Shaping a minibinder against a bacterial phospholipid synthase family protein

Our target is a bacterial protein of the phosphatidylserine/phosphatidylglycerophosphate/cardiolipin synthase family, and the sequence we use may be just one domain of it. The site brings together a stretch of helix, the loop that follows it, and a second loop carrying acidic side chains.

Here is the target: MFNKVAPQISSVQKVTKPEKEILWPAQQGFGNLRNGDLTKFPEMEAIISRKHAEKINPLQTFWATFSSAQERLWIIDPYFFNPEKNKGSRQDRIKFVIDQLHETLDAYDIKIITKSHNTITNKNVDDDILRQFKEHVLLLNGFRVKGQEKCNIDIKFNLTTNFDHIHDRFAIIDDELWHFGATVGGFHSQVSAASRGWDASEHGAIEFFNLVWSAEGTVGKK

And here is our starting design, a minibinder of 64 residues: SIAAALESVLEALRDLARKGLLPEDFPREEFQRAAAIARLGNGSEEEIAEFVRLFRKIIAEAEQ

Predicted complex (target, then binder):
């Protein structure tokens, strides 16, 4: 008589999403004994320390979330592979991002939209960037088990530096939207914040990303 | 050193992965923990020795 009521569909729902936060990247090792509270605007000493650091500490909270993704890792940022002068090389940036794609990564849908890095004297830079990521994804796929979705990566280099119709820089990790005041991942030396916790579908970021992704050579014109 | 041995077995496992030679029941969780220890430079000597033993066995079986 006392039937168990039909289970609440809780067995199929994720319980929570991260709370909405604003995070302020800080520079470790310059007067700070510990990472400060990243939800607070940084103190002047931390701002100056980061600006003058030779290597910029990226936003660890973002990269931990990135590495733990279950399905989707999408980034749009024209300067994603374009480090500041004297703050490391492009190759350093590429290696850092590859290192965050852990061999046990669960995500399987990786897309990056950025600008071309080819020059008049070297027209192979973009292809070399993509090759390095595809070689790493081949390694990732060697660790996947039967029935696990094979990981795929693609990078589009068609976003121009003079495109004034898209100023935002953001990442979509699974269903979570991350918006950055500067380079995605928190690599910029100047004060810039990240905002996280927004539903990427509800706020139209997935639809926008797909629009840009599908545009054939038209993004960045005009 | 035991830390160097861990790095060596992790790289051997990566080579097997590139060739598609890891077993279907490969212990991904143990690999994830060992890779984190190697990356962070933490972990007791005893923990690392256990990972090295486990992974050497897997490597030996895969190379048969």
């Amino acid at each position: 008589m006392f039937n168990k009521v039909a289970p609440q569909i809780s067995s199929v729902q994720k319980v929570t999403k991260p709370e909405k936060e604003i995070l302020w990247p800080a520079q470790q090792g310059f007067g700070n004994l510990r990472n400060g509270d990243l939800t607070k605007f940084p103190e002047m000493e931390a701002i100056i320390s980061r600006k003058h650091a030779e290597k910029i500490n990226p936003l660890q909270t973002f990269w931990a979330t990135f590495s733990s993704a279950q399905e989707r890792l999408w980034i749009i940022d024209p300067y994603f592979f374009n480090p500041e002068k004297n703050k490391g090389s492009r190759q350093d940036r590429i290696k850092f991002v590859i290192d965050q794609l852990h061999e046990t990564l669960d995500a399987y849908d990786i897309k990056i939209i950025t600008k071309s890095h080819n020059t008049i004297t070297n027209k192979n830079v973009d292809d070399d960037i993509l090759r390095q990521f595809k070689e790493h994804v081949l390694l990732l796929n060697g660790f996947r088990v039967k029935g696990q979705e094979k990981c795929n990566i693609d990078i589009k280099f068609n976003l121009t530096t003079n495109f004034d119709h898209i100023h935002d820089r953001f990442a979509i990790i699974d269903d979570e939207l991350w918006h950055f005041g500067a380079t995605v991942g928190g690599f910029h030396s100047q004060v810039s914040a990240a905002s996280r916790g927004w539903d990427a579908s509800e706020h139209g970021a997935i639809e926008f990303f797909n629009l840009v992704w599908s545009a054939e050579g038209t993004v960045g014109k005009k | 050193s035991i830390a160097a041995a861990l790095e060596s077995v992790l790289e051997a496992l990566r080579d097997l992965a590139r060739k598609g030679l890891l077993p279907e029941d490969f212990p991904r969780e143990e690999f994830q923990r060992a890779a984190a220890i190697a990356r962070l430079g933490n972990g007791s000597e005893e923990e690392i020795a256990e990972f090295v033993r486990l992974f050497r066995k897997i490597i030996a079986e895969a190379e048969q």

Every structure and binding outcome here is a prediction, with no experimental measurement behind it.

Let's get our bearings. On the target, the helix presents Leu139, Gly142 and Phe143, the following loop carries Lys146, and the acidic loop runs from His102 to Asp106. In the starting model, the binder gathers Arg14, Ala17, Leu22, Phe26 and Phe31 around target Phe143. Binder Arg14 also forms a salt bridge with target Glu103, and binder Arg28 forms one with target Asp106. Each trial makes one swap in the best design so far, which we call the baseline.

Trial 1. With Arg18 to Trp, in the binder's first helix, the modelled complex seems about as tightly bound as before. The arginine rests against target Leu139, whereas the tryptophan lies against Glu135, and the binder shifts. Binder Arg28 and Gln32 gain hydrogen bonds to the target backbone at Gly142 and Phe143, respectively, but Arg28 lets go of target Thr104 and binder Ala17 leaves Gly142. The gains and losses plausibly cancel, and we keep the starting design.

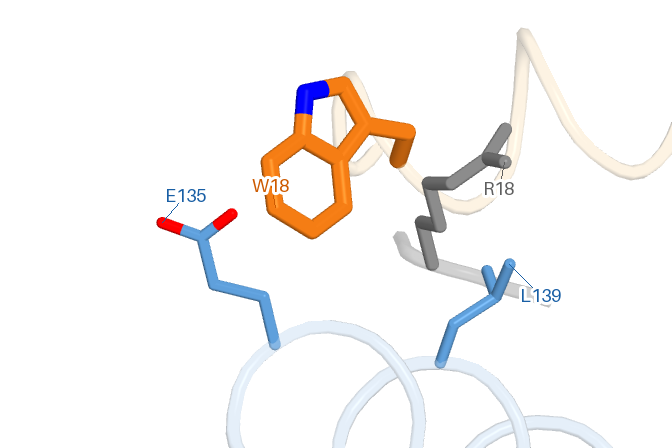
Binder Arg18 to Trp, with the old side chain in gray, the new one in orange, and target Glu135 and Leu139 in blue. These views use one predicted model apiece and draw its polar contacts as dashes; the text goes by what most predictions agree on, which may be fewer bonds.

Trial 2. Ala35 to Val, in the binder's second helix, produces tighter predicted binding than the baseline. Neither side chain makes a consistent contact with the target at this stage, so direct contacts don't explain the gain. The binder does shift, bringing its Arg28 against target Val145. Perhaps the larger, branched side chain changes how the helix settles on the site. We carry Val35 forward.

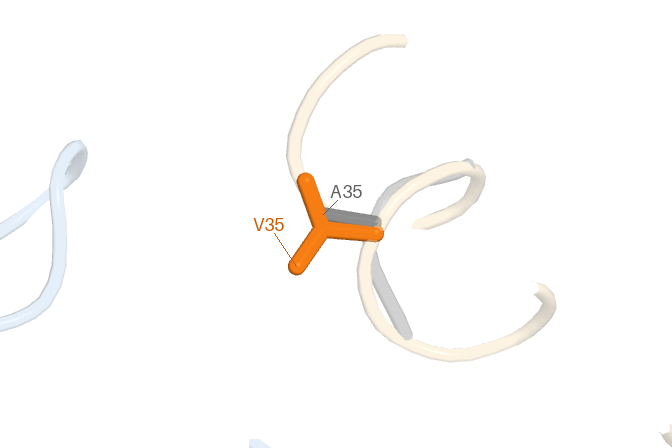
Binder Ala35 to Val, with the old binder superimposed on the new pose and no target residue near enough to draw.

Trial 3. With Arg28 to Glu, also in the second helix, the design is predicted to rank far below the baseline as a binder. Consider what the arginine does: it hydrogen bonds to the target backbone at Thr104 and Phe143, and pairs with Asp106. Glutamate cannot donate those bonds, and it would bring a negative charge toward the aspartate. That is a likely explanation, although the variant cannot be placed reliably on the target.

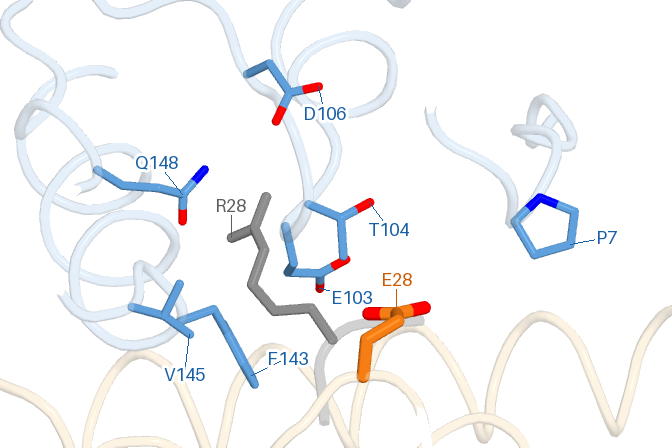
Binder Arg28 to Glu, overlaid on the earlier pose, with target residues including Thr104, Asp106, Phe143 and Val145.

Trial 4. With Phe31 to Tyr, in the second helix, the predicted complex seems just about as tightly bound. The phenylalanine sits against target Glu103 and Phe143. The tyrosine keeps Phe143 but trades Glu103 for Thr104. Either ring apparently serves as a partner for Phe143, and the added hydroxyl brings no evident benefit. The baseline stays as it is.

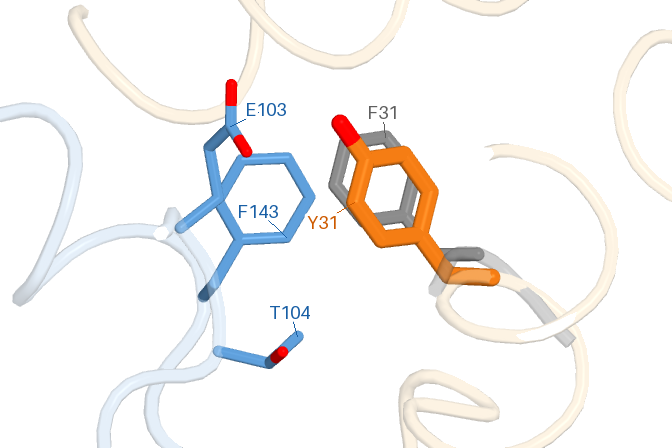
Binder Phe31 to Tyr, beside target Glu103, Thr104 and Phe143.

Trial 5. Glu29 to Ile, in the second helix, gives much looser computed binding than the baseline. The glutamate has no lasting contact with the target, and the variant's placement is uncertain, so we have no lost interaction to point to. Replacing a charged, helix-friendly residue with a branched hydrophobic one may disturb the binder itself, but that is a guess.

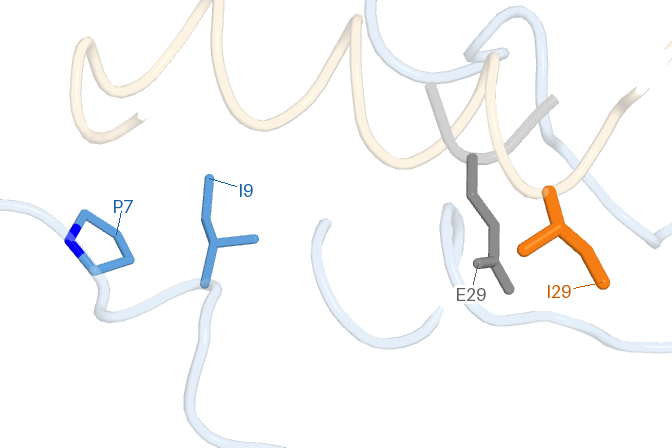
Binder Glu29 to Ile, with target Pro7 and Ile9.

Trial 6. With Leu22 to Tyr, in the loop between the first two helices, the binder is expected to fall far below the baseline. The leucine belongs to the group surrounding target Phe143. With tyrosine there, no dependable bound arrangement emerges. A reasonable inference is that a longer, rigid ring with a polar tip fits poorly in the space that leucine fills.

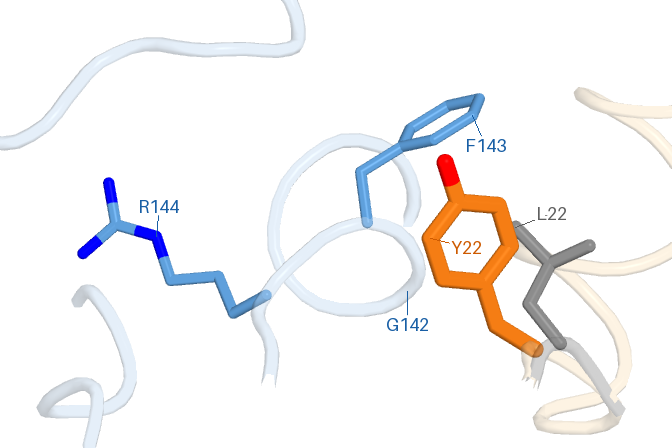
Binder Leu22 to Tyr, overlaid on the earlier pose, near target Gly142, Phe143 and Arg144.

Trial 7. With Arg33 to His, in the second helix, the modelled complex seems more loosely bound. Neither residue steadily touches the target, so the contacts leave this result unexplained. Histidine is mostly uncharged and favors a helix less than arginine does, and either difference could matter. We keep the arginine.

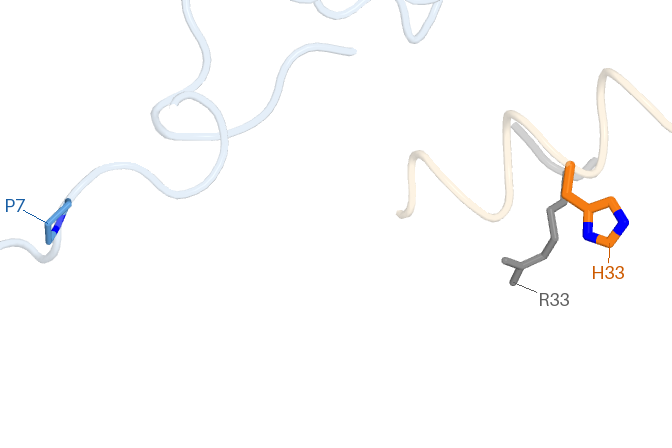
Binder Arg33 to His, with target Pro7.

Trial 8. Arg18 to Tyr, back in the first helix, produces looser predicted binding than the baseline. The arginine's contact with target Leu139 gives way to a tyrosine contact with Leu138. Recall that tryptophan also leaves Leu139, yet comes out about even, so losing that contact cannot be the whole story. What we can say is that neither aromatic residue improves on arginine here.

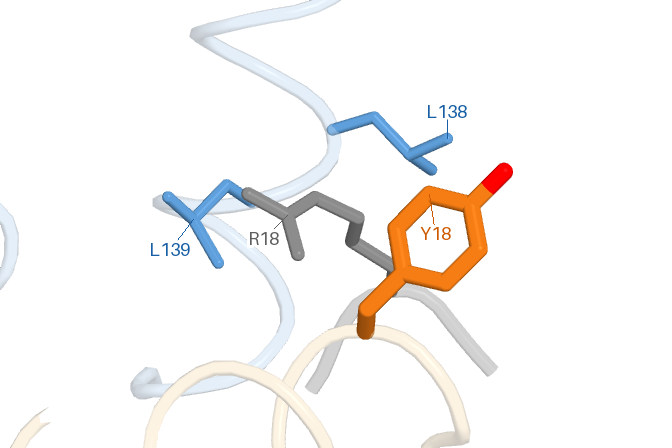
Binder Arg18 to Tyr, beside target Leu138 and Leu139.

Trial 9. With Glu29 to Met, the prediction puts the binder far below the baseline. As with isoleucine, we replace a side chain that has no stable target partner and get no trustworthy pose. Methionine is unbranched and comfortable in a helix, so branching cannot account for both results. Both swaps exchange a negative charge for a hydrophobic group, which may be what matters, though the contacts don't tell us why.

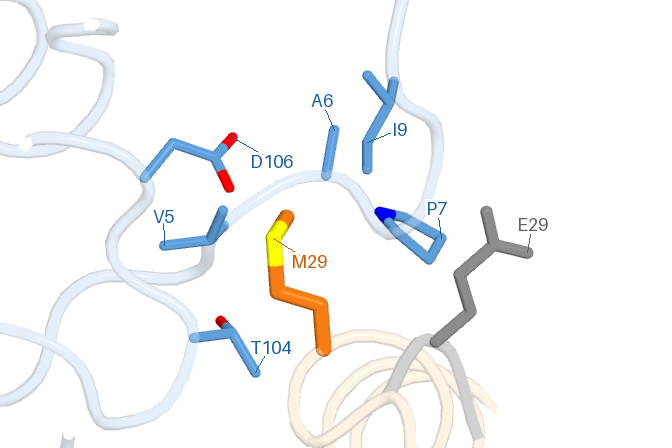
Binder Glu29 to Met, overlaid on the earlier pose, with target residues including Pro7, Ile9, Thr104 and Asp106.

Trial 10. With Phe31 to His, the computed complex seems much more tightly bound. Histidine keeps the phenylalanine's contacts with target Glu103 and Phe143, and adds a hydrogen bond to Glu103. Elsewhere, binder Leu13 meets target Phe143, and binder Arg14 settles against Glu103. Binder Arg28 gains a hydrogen bond to the backbone of target Leu105 while leaving Val145. Why might histidine do what tyrosine doesn't? Its donor is part of a compact ring, which probably lets it reach the carboxylate while staying against Phe143. His31 joins Val35 in the baseline.

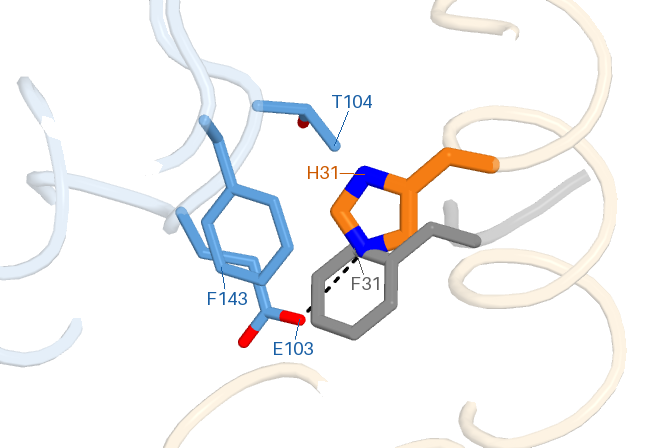
Binder Phe31 to His, beside target Glu103, Thr104 and Phe143.

Trial 11. Leu13 to Phe, in the first helix, produces far looser predicted binding than the baseline. Both side chains touch target Phe143, so we look further out. Binder Glu24 loses its backbone hydrogen bond with target Lys146, and binder Arg28 loses its bonds to the target backbone at Thor104 and Leu105. Binder Arg39 gains packing and a hydrogen bond with target His102, apparently too little to compensate. The bulkier ring may be nudging the binder out of position.

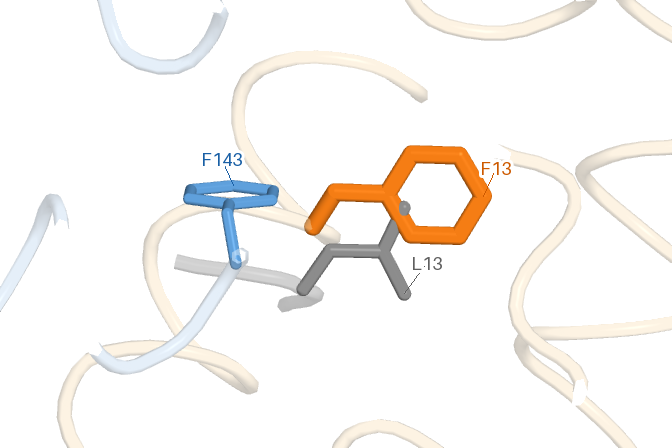
Binder Leu13 to Phe, next to target Phe143.

Trial 12. With Gln32 to Lys, in the second helix, the design is expected to rank above the baseline as a binder. Glutamine lies against target Thr104. Lysine preserves that contact and adds a salt bridge to target Asp106, which already pairs with binder Arg28. The gain probably comes from offering this acidic loop another positive charge without giving up packing. We carry Lys32 forward.

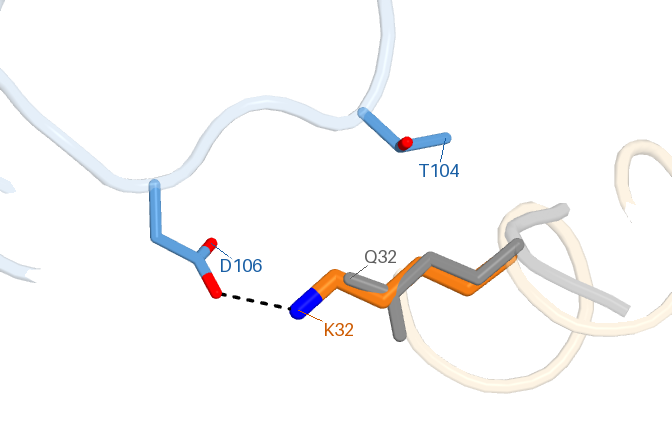
Binder Gln32 to Lys, with target Thr104 and Asp106.

Trial 13. With Glu24 to Met, in the binder's loop, the modelled complex seems far more loosely bound. In the baseline, the backbone of Glu24 hydrogen bonds with the backbone of target Lys146. Methionine could in principle make the same bond, yet the variant has no well-defined position on the target. Perhaps an acidic side chain helps maintain the loop's shape or suits the nearby lysine, but the contact alone doesn't settle it.

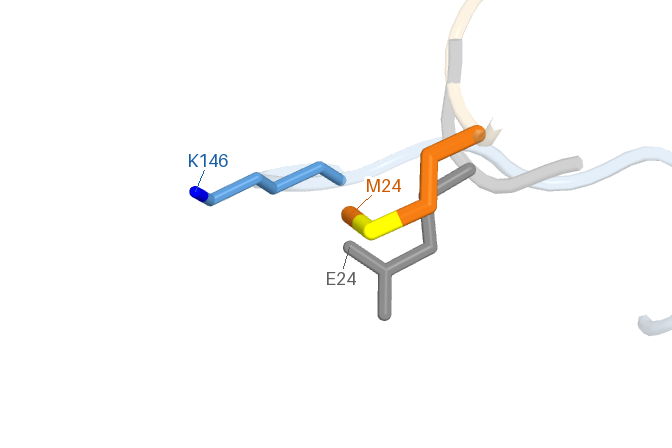
Binder Glu24 to Met, overlaid on the earlier pose, with target Lys146.

Trial 14. Arg28 to Val gives much looser computed binding than the baseline. By now the arginine bonds to the target backbone at Thr104, Leu105 and Phe143, pairs with Asp106 and hydrogen bonds to Gln148, despite the positive charge of target Arg144 nearby. Valine merely touches target Val145. Binder His31 also loses its hold on Glu103, and binder Glu24 its bond with Lys146, although binder Arg39 picks up target His102. Taken with the glutamate swap, this suggests that the position needs arginine's reach, charge and hydrogen bond donors.

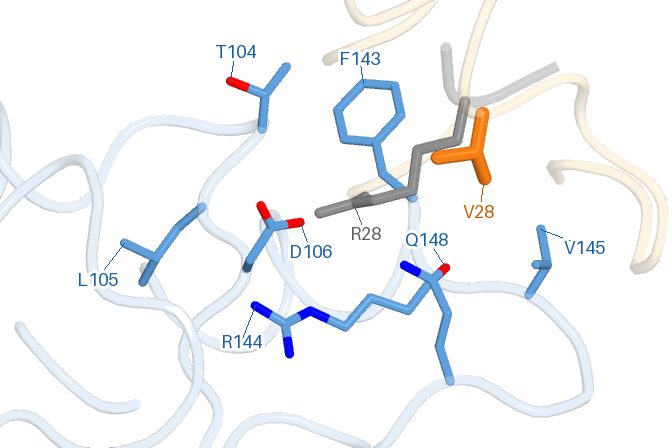
Binder Arg28 to Val, among target residues including Thr104, Leu105, Asp106, Phe143, Val145 and Gln148.

Trial 15. With Ala17 to His, in the first helix, the binder is predicted to rank far below the baseline. Alanine's methyl group fits against target Gly142 and Phe143, where the glycine's lack of a side chain allows a close approach. There is probably no room for a histidine ring. The variant's pose is too uncertain for us to confirm a clash.

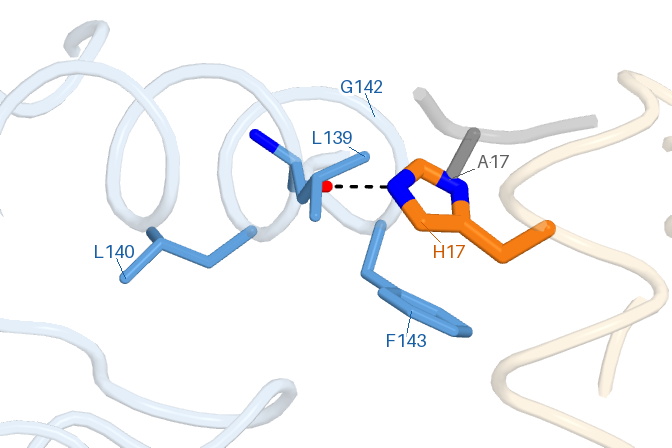
Binder Ala17 to His, with target Leu139, Leu140, Gly142 and Phe143.

Trial 16. With Glu24 to Asp, the predicted complex seems about as tightly bound as the baseline. Aspartate retains the backbone hydrogen bond with target Lys146 and also rests against that residue. Set beside the methionine result, this suggests that acidic character matters more here than side chain length. With no clear gain, we keep Glu24.

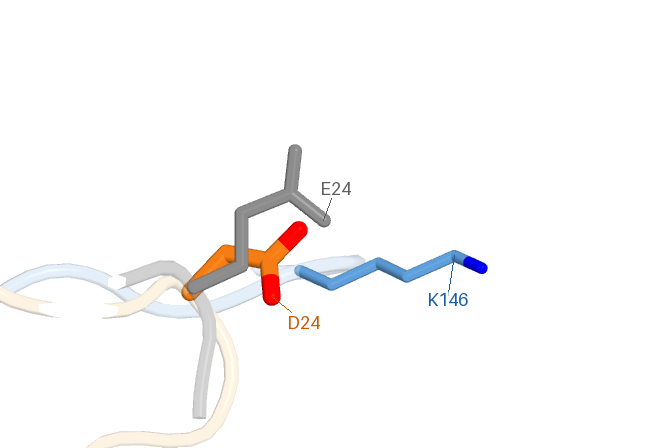
Binder Glu24 to Asp, beside target Lys146.

So our best design carries three swaps: Ala35 to Val, Phe31 to His and Gln32 to Lys. It is predicted to bind far better than the starting design, and its interface is modelled with confidence.

Here is its sequence: SIAAALESVLEALRDLARKGLLPEDFPREEHKRAVAIARLGNGSEEEIAEFVRLFRKIIAEAEQ

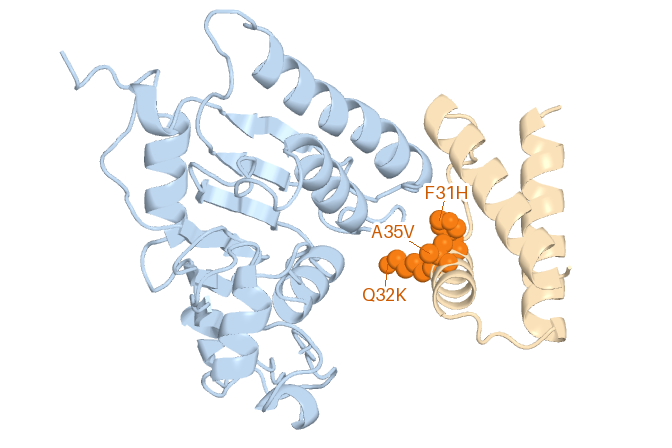
The whole final complex, with the target in pale blue, the binder in pale orange, and side chains that differ from the start as orange spheres.

What, then, does this target want from a binder? The predictions favor a snug hydrophobic cradle for target Phe143, built from binder Leu13, Ala17, Leu22 and Phe26. They favor keeping position 17 small and positions 13 and 22 as leucine, since a larger ring at any of these is very costly.

Along the target's acidic loop, they favor positive charges and well-placed hydrogen bond donors. Binder Arg14 and His31 engage Glu103, with the histidine giving the largest predicted gain, while binder Arg28 and Lys32 engage Asp106. Arg28 also ties into the target backbone on both sides of the site, and neither an acid nor a short hydrophobic residue can stand in for it. Valine is preferred to alanine at binder position 35, where it ends up against target Glu103 and Thr104.

Around the edges, the predictions favor an acidic residue at binder position 24, whose backbone meets target Lys146, and show no benefit from the aromatics tried at position 18. They also argue against making binder Glu29 hydrophobic or changing Arg33 to histidine, so even a residue with no steady partner on the target may be worth keeping.